Tuning a nanobody against peptidase inhibitor I78

The starting design is a 124-residue nanobody that meets peptidase inhibitor I78, from Erythrobacteraceae, with all three CDR loops. Every structure and binding effect described here is computed, and none is measured.

Target: MRIPILTSLALPLAACAGNAEPAETPADRMRQLTGGMCDADAVQNYLGRQANDEIGEEIVEKSGATILRWGPPYSNWTMDYRSNRVNVRYDAAMTITEITCG

Starting design: QVQLVESGGGLVQTGDSLRLSCAASGRTSSLQAMGWFRQAPGKERELVAAIGVIFGSTYYADFAKGRFTISRDNAKNMLYLRMSSLKPEDTAVYYCAAIEDYFYYFRAEEVDYWGQGTQVTVSS

Co-folded model of the target and the binder:
Amino acid sequence: MRIPILTSLALPLAACAGNAEPAETPADRMRQLTGGMCDADAVQNYLGRQANDEIGEEIVEKSGATILRWGPPYSNWTMDYRSNRVNVRYDAAMTITEITCG
Amino acid sequence: QVQLVESGGGLVQTGDSLRLSCAASGRTSSLQAMGWFRQAPGKERELVAAIGVIFGSTYYADFAKGRFTISRDNAKNMLYLRMSSLKPEDTAVYYCAAIEDYFYYFRAEEVDYWGQGTQVTVSS
């Protein structure tokens, strides 16, 4: 007389460790919830324009971003992502060459 | 990291001038803007003036226009605030601020690095 007891331990799929992203402060989180979402497609017409703070202000306003990050020639940015940031690169002739969000 | 150290505060009389200095050290090449904030007792910290690191454009709060001048010495990594025609309502702790992202409207919550502050007291 064979009695096979198959105990199927259905372990729940537990994603038990939430990846702790670097904690934003409550104030940072509130700002992101109430700030603008960057839309780089809205500002591609600025490609080829001369980089300066006046043009940067226009790009921020029209992209819906709340912050801007300039990218001079040969500079590197951090790899962080911010949904409310517009990134604007320019070349040695001060010509805007790339506009992205993040 | 960036460290900011203010100096130049003190007790002055109404009508006097004062120059605040802020020495920036550490990884300053990542900075996009610098500025001065102030906080009077019982009030929120408020923007005084800001300057873009890359293009040098300046921005002033309404109360500072015509009386205060922000400037920066790139070679020395020094930020300055020259204050003239000082009034008792200018009494506050003044903070140097540095930002890795450029803002057209500087808000205290967007500041990445703060100095410890320097007291300015203007007597009548």

Numbering runs sequentially along each chain. Gln32 in CDR1 and Ile54 and Phe55 in CDR2 gather around the target's Trp70, while the nanobody's Ser57 hydrogen-bonds to target Asp53. CDR3 lies along the target strand carrying Ile67 and Leu68, and reaches a helix at Glu57. Each design below swaps nanobody residues in the parent, meaning the best design so far.

What happens with p.Glu100Lys, p.Asp101Leu and p.Tyr102Arg? The design is predicted to bind more weakly and has no reliable pose. Glu100 makes no lasting contact, but Asp101 forms salt bridges with target Arg82 and Arg85, which leucine cannot do. Tyr102 also gives up a ring that rests on target Asp53 and Leu68.

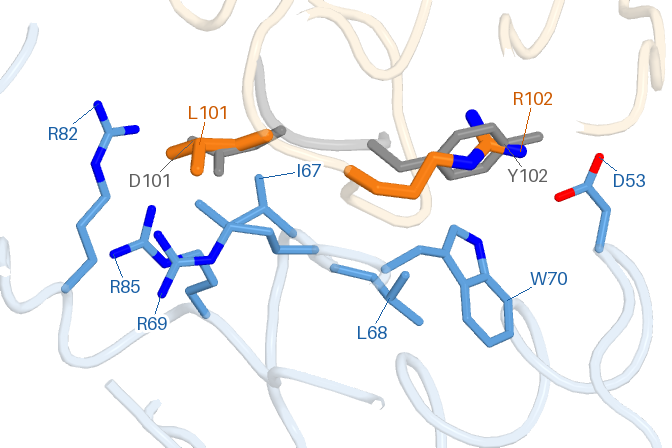
p.Tyr102Arg and p.Asp101Leu on the parent's pose near target Asp53, Leu68, Arg82 and Arg85, with old side chains gray, new ones orange and target residues blue. Each close-up shows one of several predicted models, with close polar atoms joined by dashes; the description keeps to bonds found in a majority of the models.

How about p.Phe55His with p.Glu109Gln? Predicted binding is weaker, and the placement is uncertain. The parent's Phe55 nestles among target Ala51, Asn52, Asp53, Trp70, Tyr90 and Met94, a largely nonpolar patch that may suit polar histidine poorly. Glu109 has no steady partner.

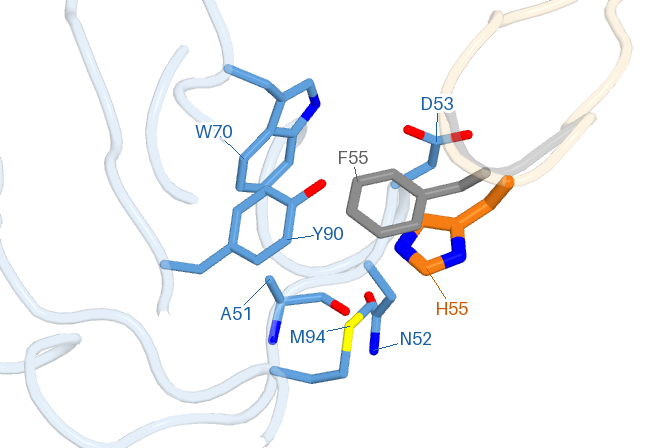
p.Phe55His on the parent's pose, among target Trp70, Tyr90 and Met94.

What do p.Gln32Leu, p.Phe103Leu and p.Tyr104Lys do? They are predicted to weaken binding, leaving no trustworthy pose. Leucine cannot make Gln32's hydrogen bond to the target's Trp70 backbone. Rings also disappear from position 103, against target Ile67, and 104, against target Gly56, Glu57 and Val60, so the cause is unclear.

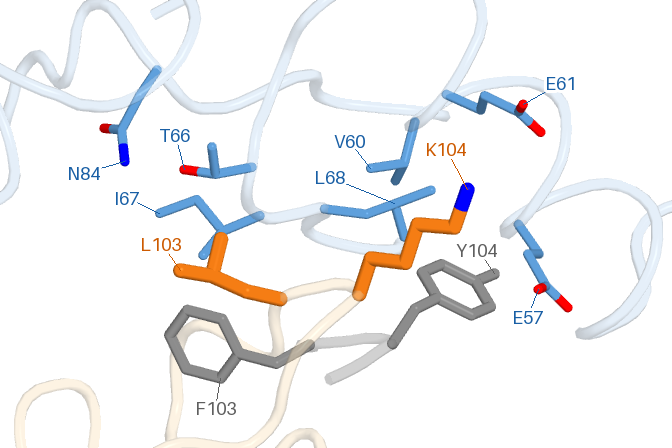
p.Tyr104Lys and p.Phe103Leu on the parent's pose, near target Glu57, Val60 and Ile67.

Next, what about p.Phe55Leu, p.Tyr102Phe and p.Phe103Val? This design is expected to bind more weakly, without a settled pose. The swaps are chemically mild, but they shrink the side chains against target Trp70 and Ile67 and remove Tyr102's hydroxyl. Fit may matter beyond hydrophobicity alone.

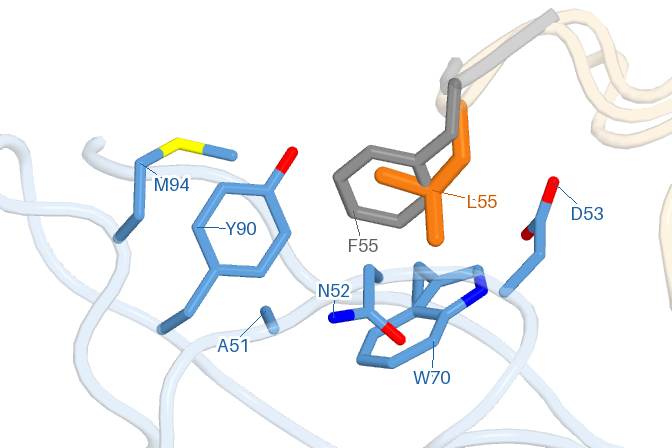
p.Phe55Leu on the parent's pose, beside target Trp70, Tyr90 and Met94.

Does p.Gly56Gln in CDR2 make a difference? Predicted binding stays about the same. The pose shifts, but glutamine only grazes target Asp53, as glycine does, and the parent is kept.

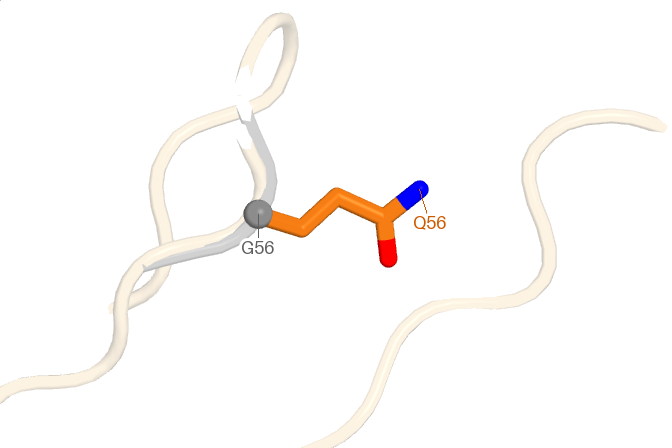
p.Gly56Gln, with the parent laid onto the new pose and no target residue close enough to draw.

What follows from p.Phe55Tyr and p.Tyr102Asp? The pair is predicted to bind more weakly, with no dependable pose. One swap brings a hydroxyl to the patch around target Trp70. The other replaces a ring on target Asp53 with a carboxylate, which could repel it.

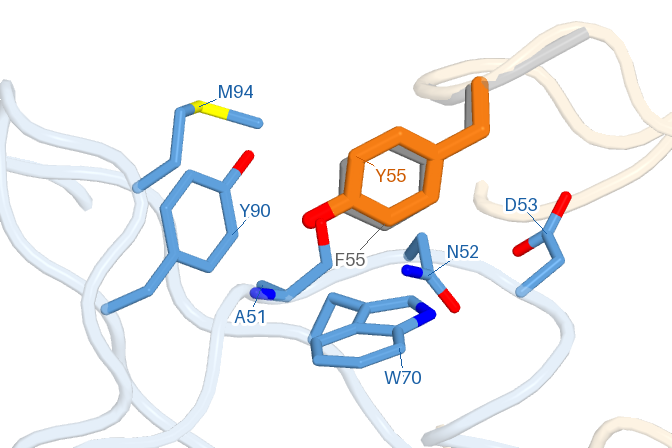
p.Phe55Tyr on the parent's pose, near target Trp70, Tyr90 and Met94.

And p.Gln32Lys, p.Phe55Leu and p.Tyr104His? Binding is modelled as weaker, and the pose is unresolved. Lysine puts a positive charge where Gln32 leans on target Arg69, while smaller side chains replace the rings on target Trp70 and Glu57. Any of these could contribute.

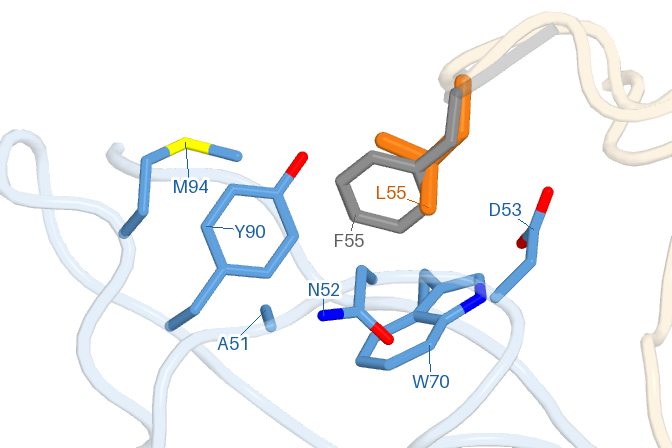
p.Phe55Leu on the parent's pose, with target Ala51, Trp70 and Tyr90.

How does the nanobody take p.Phe55Ala, p.Tyr102Asp and p.Phe103Tyr? It is predicted to bind more weakly and cannot be placed with confidence. Alanine would leave the Trp70 patch mostly uncovered, aspartate again faces target Asp53, and position 103 gains a hydroxyl beside target Ile67.

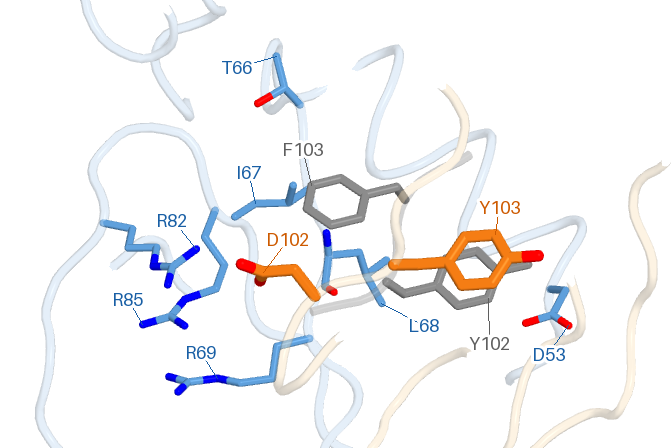
p.Tyr102Asp and p.Phe103Tyr on the parent's pose, near target Asp53, Ile67 and Leu68.

What comes of p.Asp101Arg, p.Phe103Tyr and p.Tyr104Thr? Weaker binding is predicted, with no clear pose. Position 101 now points a positive charge toward target Arg82 and Arg85, a plausible cause, although the side chains against target Ile67 and Glu57 change too.

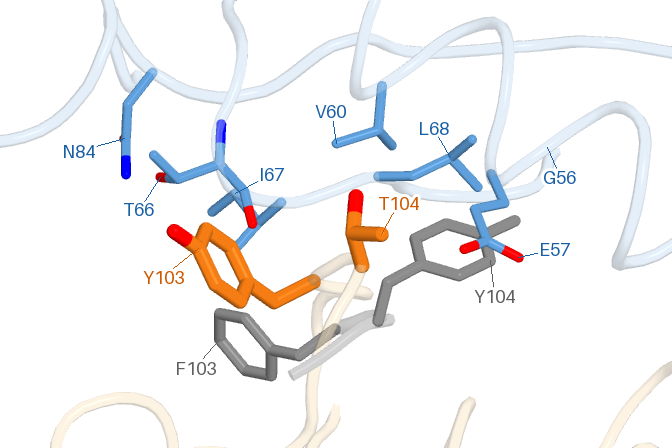
p.Tyr104Thr and p.Phe103Tyr on the parent's pose, near target Glu57, Val60 and Ile67.

What about p.Tyr104Lys, p.Arg107Pro and p.Ala108Glu? The design is predicted to bind more tightly and becomes the parent. Proline removes a positive charge near target Arg31, and neither it nor Glu108 makes steady contact. Lys104 rests on target Glu57, giving up tyrosine's hydrogen bonds and wider packing. The pose shifts, and Gln32 leaves target Arg69. Relieved repulsion may help, and the earlier setback with Lys104 may owe more to its companion swaps.

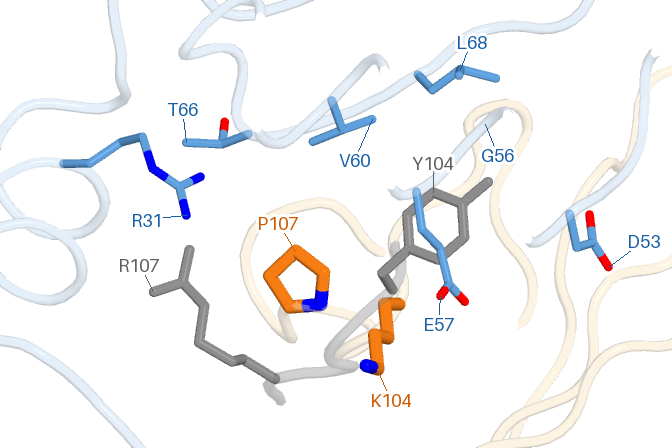
p.Tyr104Lys and p.Arg107Pro, with target Arg31, Glu57 and Val60.

Where do p.Val53Leu and p.Asp101Glu lead? Predicted binding is tighter, and both are carried forward. Glu101 keeps the salt bridges to target Arg82 and Arg85 and extends its packing from Ile67 to Leu68, Arg69 and Arg85. The extra methylene seems useful, though an indirect effect of the nanobody's Leu53, which has no steady contact, is possible.

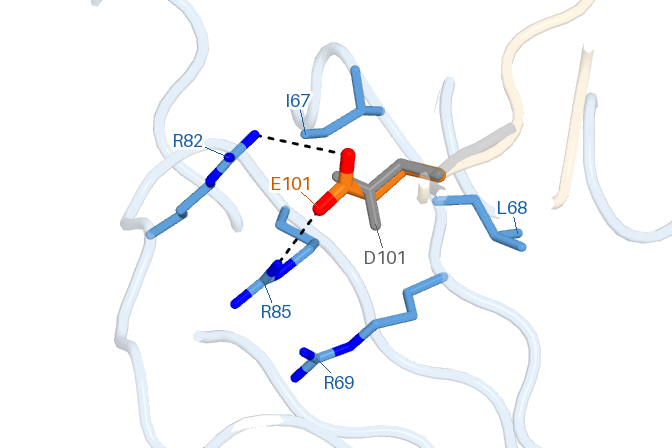
p.Asp101Glu beside target Ile67, Leu68, Arg69, Arg82 and Arg85.

What is the effect of p.Ser29Phe, p.Phe103Ser and p.Glu110Tyr? Together they are predicted to bind more tightly, giving a new parent. Glu110, by now at the interface, has a salt bridge to target Arg82. Tyrosine gives that up, keeps contact with Ile67 and a hydrogen bond to Asn84, and adds a hydrogen bond to Thr66 and packing on Asn84. Its ring may compensate for Ser103, which only brushes the target. Position 29 stays out of steady contact.

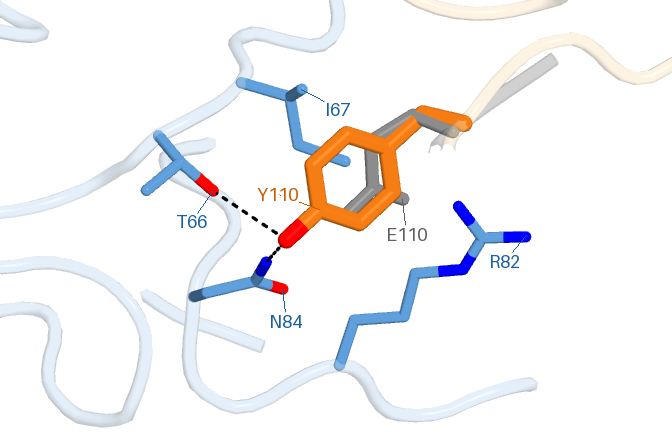
p.Glu110Tyr with target Thr66, Ile67, Arg82 and Asn84.

How do p.Ile54Glu, p.Phe55Tyr and p.Ser103Arg fare? The design is predicted to bind far more weakly and lacks a credible pose. Both nonpolar CDR2 residues on target Trp70 become more polar, one of them charged, which may be costly to bury. Arginine also adds bulk near target Thr66 and Ile67.

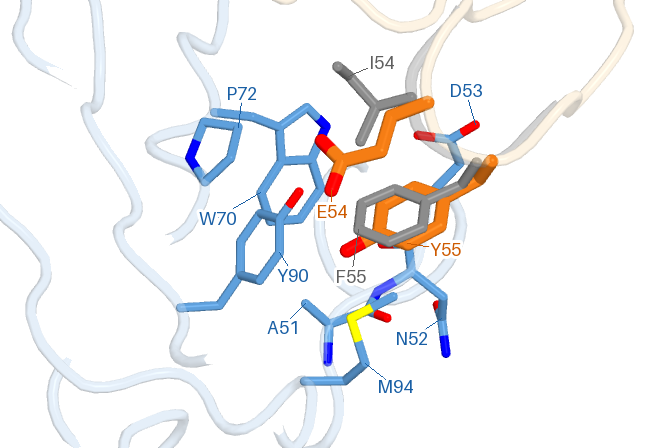
p.Phe55Tyr and p.Ile54Glu on the parent's pose, near target Trp70, Pro72 and Tyr90.

What happens with p.Gln32Asn, p.Glu101Asp and p.Tyr102Trp? Predicted binding is much weaker. Asn32 keeps the hydrogen bond to target Trp70 but loses its packing, and Asp101 keeps its salt bridges but packs only against Ile67. Trp102 touches target Asp53, Gly56 and Glu57, but lacks the hydrogen bond to Glu57 that Tyr102 makes in this parent. Shorter reach at 32 and 101 may outweigh the gains, which include a salt bridge from Lys104 to target Glu57.

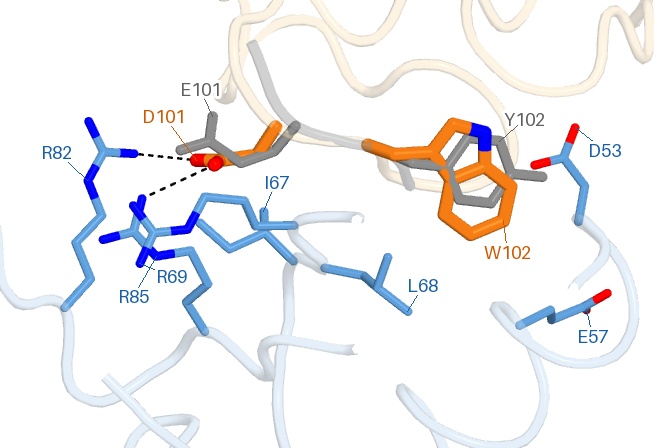
p.Glu101Asp and p.Tyr102Trp near target Asp53, Glu57, Arg82 and Arg85.

And p.Phe55Ile with p.Glu101Arg? This pair is expected to bind far more weakly, with no reliable pose. It removes the ring from the Trp70 patch and reverses the charge facing target Arg82 and Arg85. Either could be responsible.

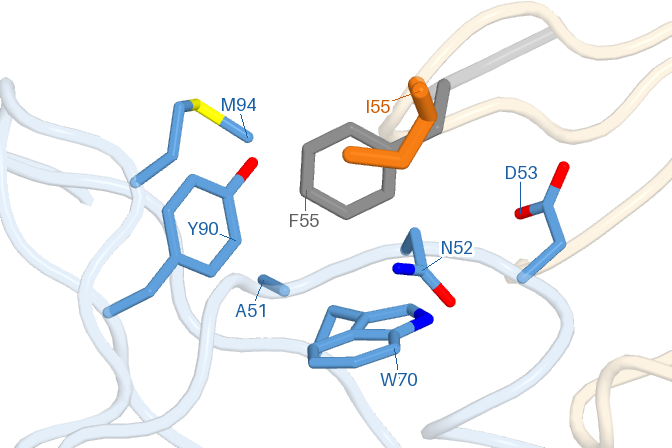
p.Phe55Ile among target Trp70, Tyr90 and Met94.

What do p.Tyr102Trp and p.Pro107Lys bring? The design is predicted to bind more weakly. Trp102 keeps the backbone hydrogen bond with target Leu68 but again loses the bond to Glu57, and Lys107 lacks proline's light touch on Ile67. Glu101 also slips off target Leu68, and Tyr110 loses its hydrogen bond to Asn84, suggesting that CDR3 sits less snugly.

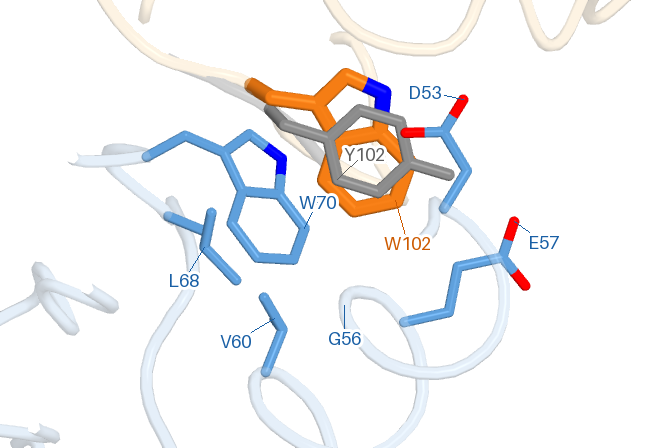
p.Tyr102Trp beside target Asp53, Gly56, Glu57 and Leu68.

Does p.Ala33Ser in CDR1 matter? It is predicted to bind more tightly and is kept. Neither residue makes steady contact with the target, so the contacts do not explain the gain.

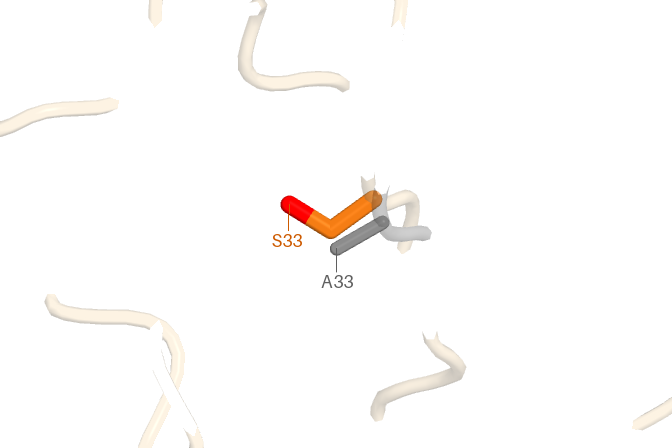
p.Ala33Ser, with no target residue close enough to draw.

What does p.Gly52Lys do in CDR2? Binding is predicted to be far weaker. Where glycine skims target Asp53, lysine packs against it and forms a salt bridge with Glu57. But the pose shifts: Tyr102 moves from target Asp53 to Val60, and Lys104 from Glu57 to a salt bridge with Glu61. The added bulk appears to displace CDR3 at a cost the new charge pairs cannot repay.

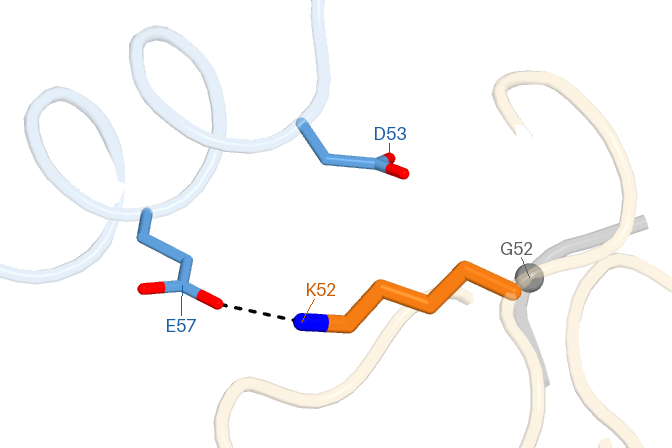
p.Gly52Lys with target Asp53 and Glu57.

What about p.Phe55Ile and p.Tyr105Arg? They are predicted to bind far more weakly. Ile55 keeps most of phenylalanine's neighbors and adds a backbone hydrogen bond to target Trp70, but no longer touches Asp53. The nanobody's Ser57 loses its packing and backbone hydrogen bond there, and Tyr102 trades packing on Asp53 for a hydrogen bond. That loosened grip may explain the drop, though position 105, without steady contact either way, could act indirectly.

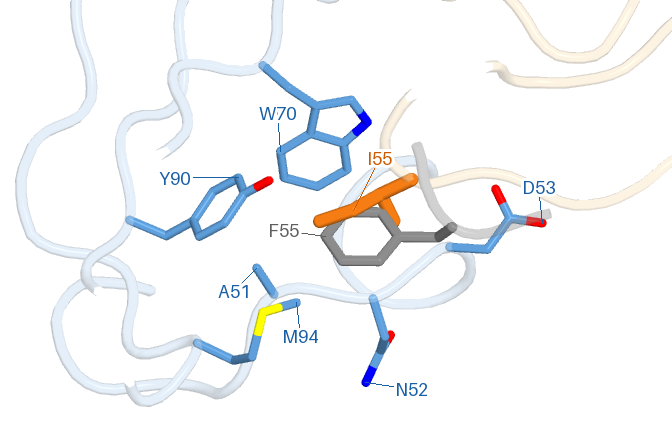
p.Phe55Ile near target Asp53, Trp70, Tyr90 and Met94.

The best design overall is the one that adds p.Ala33Ser. It also carries p.Ser29Phe, p.Val53Leu, p.Asp101Glu, p.Phe103Ser, p.Tyr104Lys, p.Arg107Pro, p.Ala108Glu and p.Glu110Tyr. It is predicted to bind far more tightly than the start, with a confidently modelled interface.

Final design: QVQLVESGGGLVQTGDSLRLSCAASGRTFSLQSMGWFRQAPGKERELVAAIGLIFGSTYYADFAKGRFTISRDNAKNMLYLRMSSLKPEDTAVYYCAAIEEYSKYFPEEYVDYWGQGTQVTVSS

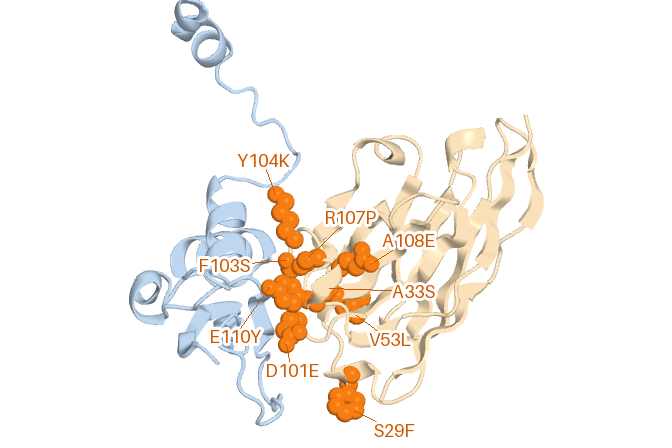
The final complex, with the target pale blue, the nanobody pale orange and side chains that differ from the start as orange spheres.

Around the target's Trp70, the predictions favor nonpolar Ile54 and Phe55, plus Gln32, which both packs and hydrogen-bonds. They favor Ser57 and Tyr102 against target Asp53, with the backbone of 102 bonded to Leu68. Position 101 suits an acid facing target Arg82 and Arg85, preferably glutamate for its reach. Lys104 beside target Glu57 and Tyr110 across Thr66, Ile67 and Asn84 complete the interface, while position 103 can be small when Tyr110 is present.

The predictions argue against replacing Phe55 or Tyr102, removing the acid at 101, or putting a positive charge at 107, though all of those swaps come in groups. The clearest single warning is lysine at 52, where a long side chain gains a salt bridge but disturbs contacts the nanobody already has.